The target is a type II toxin-antitoxin system RelE/ParE family toxin from bacteria.

Target sequence: MNVAWQLVLAKEFERSIRKLDKPDIRRIKTYLDQVVQLDNPKDLGKELTADKVGLWRYRVGNFRVLVKFEDQQMQVIALDVGHRSTIYR

Starting binder sequence: DGEDERTLRAFLRADVRRLLNYAELRRRALRRLIEVGLRSGFDVVFDAIDRLDDRAREELSKPDYIAFHARMDDLRDELDAAEAEAAQ

Backbone model:
Amino acid sequence: MNVAWQLVLAKEFERSIRKLDKPDIRRIKTYLDQVVQLDNPKDLGKELTADKVGLWRYRVGNFRVLVKFEDQQMQVIALDVGHRSTIYR
Amino acid sequence: DGEDERTLRAFLRADVRRLLNYAELRRRALRRLIEVGLRSGFDVVFDAIDRLDDRAREELSKPDYIAFHARMDDLRDELDAAEAEAAQ
């Protein structure tokens, strides 16, 4: 039986997601719940490059969720969320 | 635009198993979706991709959905590039 990954929400993620419309909040949260049920949450993510090494992102419609993984604790840490046009500023 | 609506509807009704082949996905969809994005805004295109992804998640096995999602990410990258190029 596989051990489940845990979702950990950083303060910035919590602050950012509260600014979004409720349907977008629901979709993002549903997506992240699905991600932590995968054997490997990295399967749906993409690692960022350049000066953001070690960070990953998920795409949820027009939004991006910035994450990192703590493999030893099996945690997906949601760092931030925002619209695709503004998240990396 | 009625043509844009028909294009999005056709995309939303696509057989998700055929879209696992990225060459076919590019051939069938990419140029037309870029045209919709240029005329109607790219947000509506990404929303359509979201809806198709939801259907794929329900219809496909987990390994096939992971593959489908990767193909849709490649498509999203190309649409992002087209949007950025149009903004120059």
């Amino acid at each position: 039986m596989n051990v489940a990954w845990q979702l950990v929400l950083a303060k910035e993620f919590e602050r950012s997601i509260r600014k979004l419309d409720k349907p977008d909040i629901r979709r993002i949260k549903t997506y992240l719940d699905q991600v932590v049920q995968l054997d490997n949450p990295k399967d749906l993510g993409k690692e960022l490059t350049a000066d953001k090494v070690g960070l990953w992102r998920y795409r949820v419609g027009n939004f991006r969720v910035l994450v990192k993984f703590e493999d030893q604790q099996m945690q997906v840490i949601a760092l931030d969320v925002g619209h695709r046009s503004t998240i990396y500023r | 635009d009625g043509e844009d609506e028909r294009t999005l509807r056709a995309f939303l009704r696509a057989d998700v198993r055929r879209l696992l082949n990225y060459a076919e996905l590019r051939r069938r969809a990419l140029r037309r979706l870029i045209e919709v994005g240029l005329r109607s805004g790219f947000d509506v295109v990404f929303d359509a991709i979201d809806r198709l992804d939801d259907r794929a998640r329900e219809e496909l096995s987990k390994p096939d959905y992971i593959a489908f999602h990767a193909r849709m990410d490649d498509l999203r990258d190309e649409l992002d590039a087209a949007e950025a190029e149009a903004a120059q």

All structures and binding changes described here are computed predictions, not measurements.

## Step 1: His69Asn

His69, on the binder's helix 5, rests against target Leu44. Compared with the baseline, here the starting design, His69Asn produces equivalent predicted binding. Asparagine still reaches Leu44, suggesting that this contact needs no ring. The edit is not carried forward.

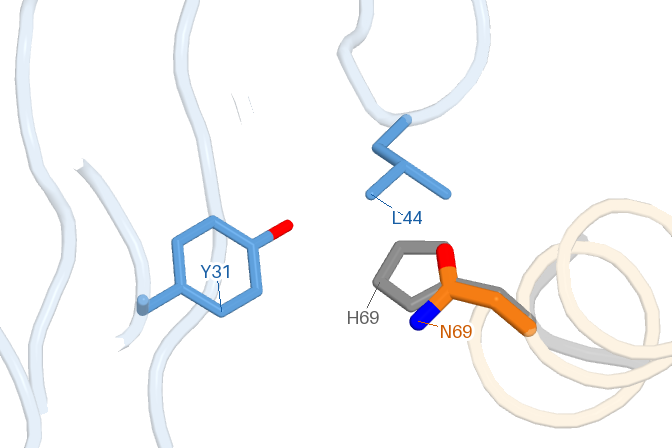
His69Asn beside target Tyr31 and Leu44, with the old side chain in gray, the new one in orange and target residues in blue. In every panel, a dashed line is a polar contact in that particular model; the text goes by what most predictions agree on, which may be fewer bonds.

## Step 2: Phe42Gln/Tyr65Val

Binder Phe42, on helix 4, grazes target Arg84, while Tyr65, on helix 5, lies against target Leu44. Think of Phe42Gln/Tyr65Val as a predicted downgrade to binding. The variant cannot be placed reliably on the target. Losing either ring could weaken packing, but their effects cannot be separated here. The baseline stands.

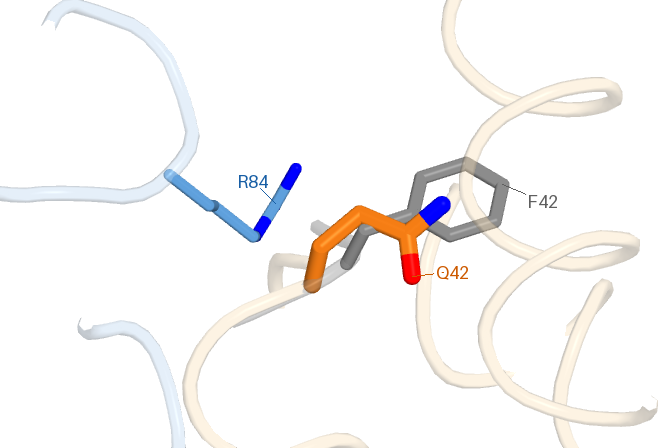
Phe42Gln beside target Arg84.

## Step 3: Phe42Trp

This edit enlarges the binder ring that brushes target Arg84. The Phe42Trp variant is predicted to bind about the same as the baseline. Tryptophan also makes only glancing contact, so the extra surface probably goes unused. Phe42 stays.

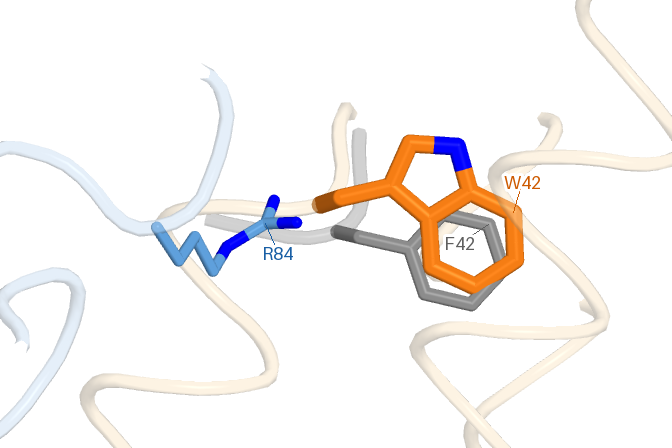
Phe42Trp beside target Arg84.

## Step 4: Asp77Glu

Binder Asp77, on helix 5, forms salt bridges with target Lys46 and Arg59. The Asp77Glu variant is modelled to hold the target about as tightly as the baseline. Glutamate keeps the Lys46 bridge but loses Arg59, and binder Asp47 loses its hydrogen bond to target Asn62. Keeping the negative charge may matter more than its exact partners. The edit is set aside.

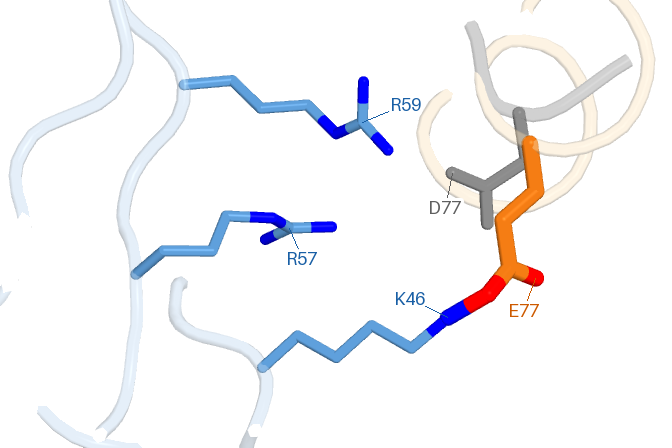
Asp77Glu among target Lys46, Arg57 and Arg59.

## Step 5: Phe42Tyr/Asp80Lys

Binder Phe42 skims target Arg84, and binder Asp80, on helix 5, pairs with target Arg59 and Arg64. If Phe42Tyr/Asp80Lys is made, binding is expected to be poorer. No dependable bound arrangement emerges. The charge reversal is the likelier cause, since it puts a positive side chain where arginines had an acidic partner, but it is not tested alone. Neither edit is kept.

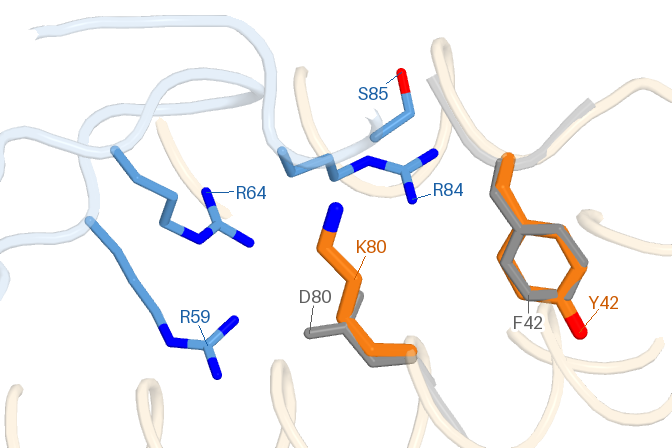
Phe42Tyr/Asp80Lys laid onto the baseline's pose, with target Arg59, Arg64, Arg84 and Ser85.

## Step 6: Ile66Trp/His69Trp

On the binder's helix 5, Ile66 sits against target Asp43 and His69 against target Leu44. The predicted grip of the Ile66Trp/His69Trp variant loosens. Its position on the target is uncertain. Two bulky rings about a helical turn apart may crowd this patch, though either could be responsible. The baseline is unchanged.

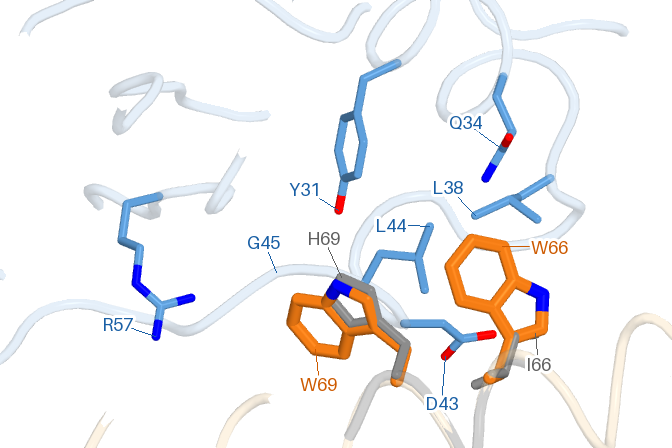
Ile66Trp/His69Trp laid onto the baseline's pose, with target residues including Tyr31, Leu38, Asp43 and Leu44.

## Step 7: Phe46Arg/Ile66His

Binder Phe46, on helix 4, leans on target Arg84, and binder Ile66 on target Asp43. Against the baseline, Phe46Arg/Ile66His produces looser predicted binding. The complex is too uncertain to assign contacts. The new arginine may repel Arg84, and histidine may fit less well than isoleucine. Both edits are dropped.

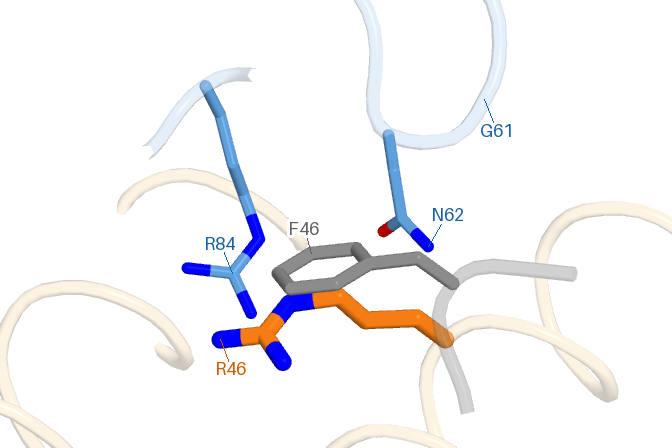
Phe46Arg near target Gly61, Asn62 and Arg84.

## Step 8: Tyr65Thr

Binder Tyr65, which meets target Leu44, becomes a small, branched residue. Tyr65Thr amounts to a downgrade in computed binding. The variant has no well-defined placement. As a lone edit, it shows that the prediction is sensitive to this position, perhaps because threonine offers leucine much less surface and suits a helix less well. Tyr65 stays.

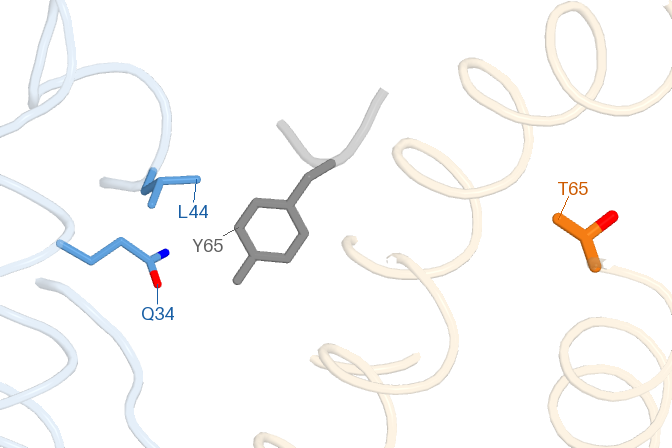
Tyr65Thr laid onto the baseline's pose, with target Gln34 and Leu44.

## Step 9: Arg57Asp/His69Glu

Binder Arg57, on helix 4, lightly touches target Gln34, and binder His69 contacts target Leu44. The Arg57Asp/His69Glu variant is predicted to bind worse. Its contacts cannot be read with confidence. Aspartate lacks arginine's reach, and a charged glutamate may be costly to bury against leucine, so either could contribute. Neither is retained.

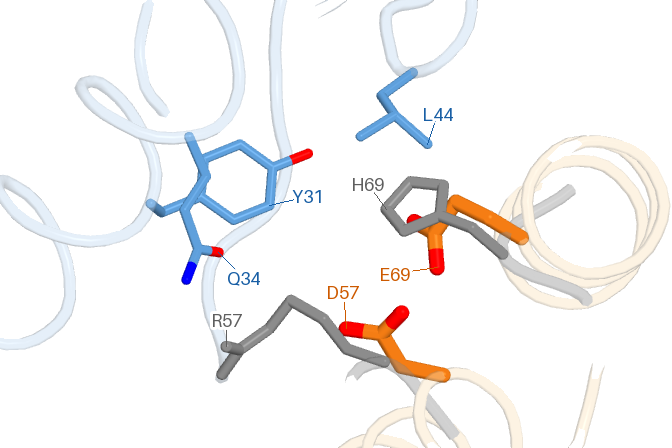
Arg57Asp/His69Glu with target Tyr31, Gln34 and Leu44.

## Step 10: Phe46Val/Arg57Ala

Both binder side chains shrink: Phe46, which lies on target Arg84, and Arg57, which just reaches target Gln34. The Phe46Val/Arg57Ala variant is computed to bind about as tightly as the baseline.

Valine settles against target Asn62, while alanine makes no lasting contact. Binder Asp43 loses its packing with Asn62, and binder Asp47 its hydrogen bond to it. The even result could reflect two neutral edits or opposing effects. The baseline stands.

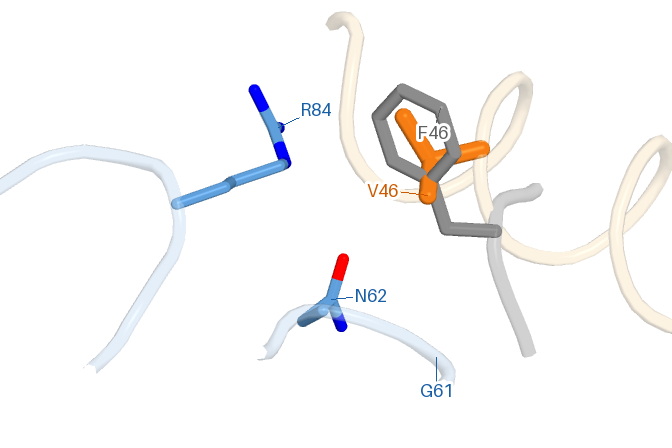
Phe46Val near target Gly61, Asn62 and Arg84.

## Step 11: Tyr65Asn

A short amide replaces the binder ring resting on target Leu44. With Tyr65Asn, binding is expected to be poorer. Again there is no trustworthy pose. Valine, threonine and asparagine differ in polarity but are all smaller than tyrosine, which points to lost ring surface as a shared problem. The edit is dropped.

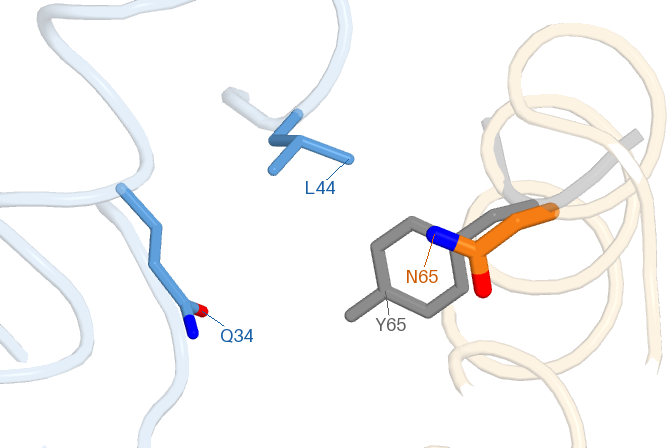
Tyr65Asn with target Gln34 and Leu44.

## Step 12: Phe46Val

Binder Phe46, which contacts target Arg84, becomes valine with binder Arg57 left in place. The predicted grip of the Phe46Val variant tightens greatly, and it becomes the baseline.

Valine nestles against target Gly61, Asn62 and Arg84. Binder Asp43 gains a backbone hydrogen bond to Asn62, and binder Arg76 a hydrogen bond to the Gly61 backbone. The smaller side chain may let these target loops sit closer, outweighing the lost bond from binder Asp47 to Asn62 and the approach of Arg76 to the similarly charged target Arg59. Step 10 differs only by Arg57Ala, so that edit appears to cancel the gain.

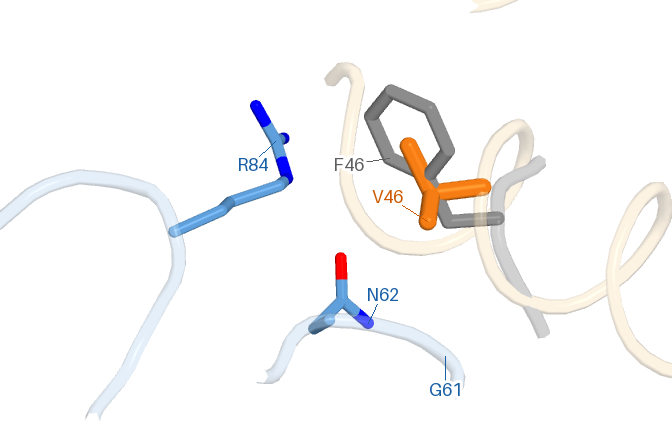
Phe46Val with target Gly61, Asn62 and Arg84.

## Step 13: Asp47Pro/Ile66Phe

Binder Asp47, on helix 4, now only grazes target Asn62, and binder Ile66 rests on target Asp43. Compared with the baseline, Asp47Pro/Ile66Phe produces looser modelled binding.

Proline packs against Asn62, phenylalanine covers target Asp43 and Leu44, and binder Asp43 gains a hydrogen bond to target His83. However, binder Val46 and Asp50 stop packing against target Gly61, and binder Arg76 loses its bond to that backbone. Proline may distort helix 4, although the larger ring could also shift the binder. Neither edit is kept.

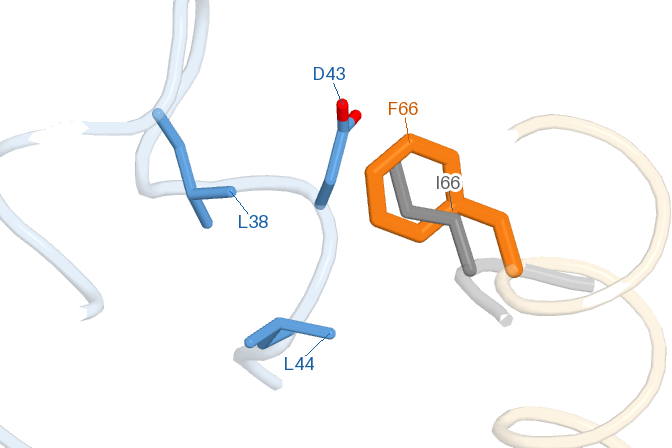
Ile66Phe with target Leu38, Asp43 and Leu44.

## Step 14: Asp54Gln/Glu85Arg

Binder Asp54, on helix 4, forms a salt bridge with target Arg27, whereas Glu85, on helix 5, has no consistent target partner. Think of Asp54Gln/Glu85Arg as a predicted upgrade to binding. Both edits join the baseline.

Glutamine only brushes Arg27, and the new arginine finds no steady partner. Binder Asp73 gains a backbone hydrogen bond to target Arg59, while binder Arg76 nears the positive target Arg84. These contacts do not clearly explain the gain, and neither edit can be credited alone.

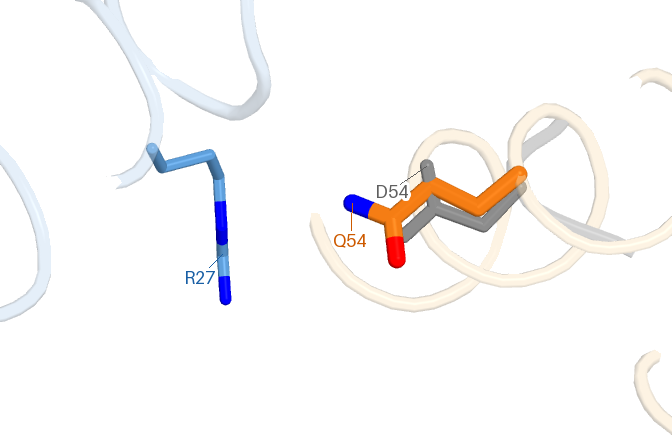
Asp54Gln beside target Arg27.

## Step 15: Val46Phe/Glu58Arg

On the binder's helix 4, Val46 touches target Gly61, Asn62 and Arg84, while Glu58 has no stable target contact. The Val46Phe/Glu58Arg variant is predicted to bind better, and it becomes the baseline.

Phenylalanine packs only against Arg84, and binder Arg58 has no regular partner. Binder Arg76 is no longer close to the like charges of target Arg59 and Arg84, which may ease repulsion. Given step 12, either the preference at position 46 depends on the surrounding sequence, or Glu58Arg more than pays for the reversal.

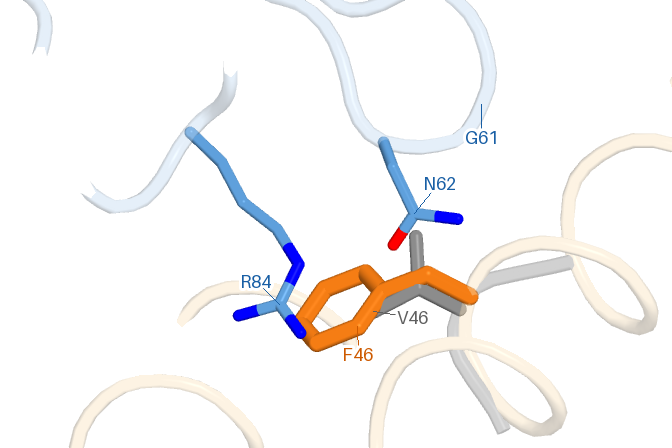
Val46Phe with target Gly61, Asn62 and Arg84.

## Step 16: Ile66Ser

Binder Ile66, lying against target Asp43, becomes small and polar. The Ile66Ser variant is computed to bind less tightly than the baseline. Serine scarcely reaches that aspartate, and a hydrogen bond from binder Arg57 to target Gln34 disappears. Isoleucine's bulk probably helps seat this end of the interface, and it stays.

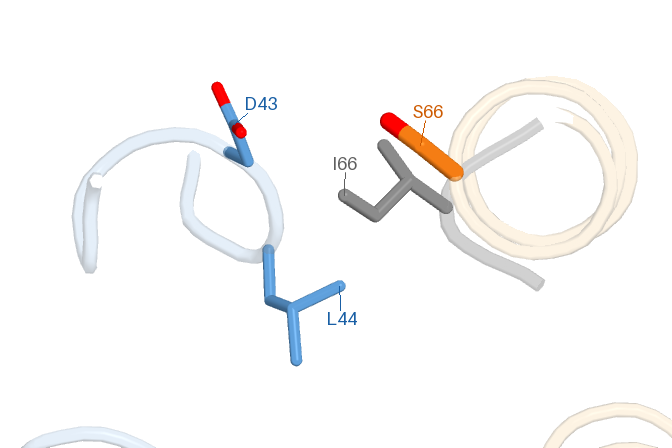
Ile66Ser with target Asp43 and Leu44.

## Step 17: His69Asn

Binder His69 still rests on target Leu44. If His69Asn is made on this baseline, binding is expected to be better, so the edit is kept.

Asparagine holds the Leu44 contact. Binder Gln54 now packs against target Arg27 and binder Asp73 against target Arg59, although binder Asp50 loses its hydrogen bond to the target's Gly61 backbone. The same edit is neutral in step 1, so its benefit seems to depend on the intervening edits, perhaps through a small shift in seating.

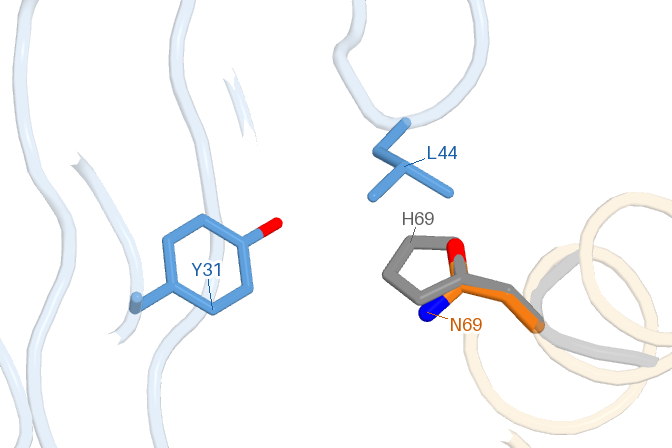
His69Asn with target Tyr31 and Leu44.

## The resulting design

The best design overall comes from step 17 and is predicted to bind far better than the start. It carries Asp54Gln/Glu58Arg/His69Asn/Glu85Arg, with position 46 back at phenylalanine.

Final binder sequence: DGEDERTLRAFLRADVRRLLNYAELRRRALRRLIEVGLRSGFDVVFDAIDRLDQRARRELSKPDYIAFNARMDDLRDELDAAEARAAQ

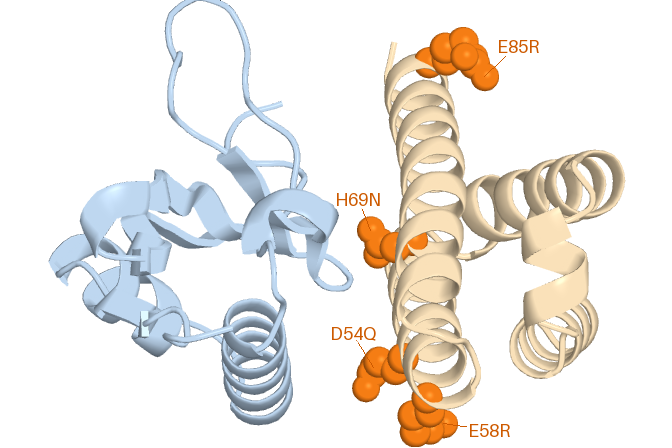
The whole final complex, with the target in pale blue, the binder in pale orange and side chains that differ from the start as orange spheres.

## What the predictions favor

The confidently modelled interface sets acidic side chains on binder helices 4 and 5 against target arginines. Binder Asp43 and Glu83 pair with Arg84, Asp50 with Arg27, Asp73 with target Arg57 and Arg59, Asp77 with Arg59, and Asp80 with Arg59, Arg64 and Arg84. Most of these acids are never edited, so their importance is inferred from the structure.

For packing, the predictions favor a binder with the Tyr65 ring on target Leu44, a medium hydrophobic residue such as Ile66 on target Asp43, and a long Arg57 reaching target Gln34. Binder position 46 suits a hydrophobic side chain, valine or phenylalanine, and is worth rechecking whenever the sequence changes. Compact, neutral Asn69 helps in the final context, while enlarging position 42 brings no predicted gain.

The predictions argue against small residues at binder position 65 and serine at 66. With less certainty, because the edits come in pairs, they also disfavor positive charge at 46 or 80, proline at 47, tryptophans at 66 and 69 together, and acids at 57 and 69 together.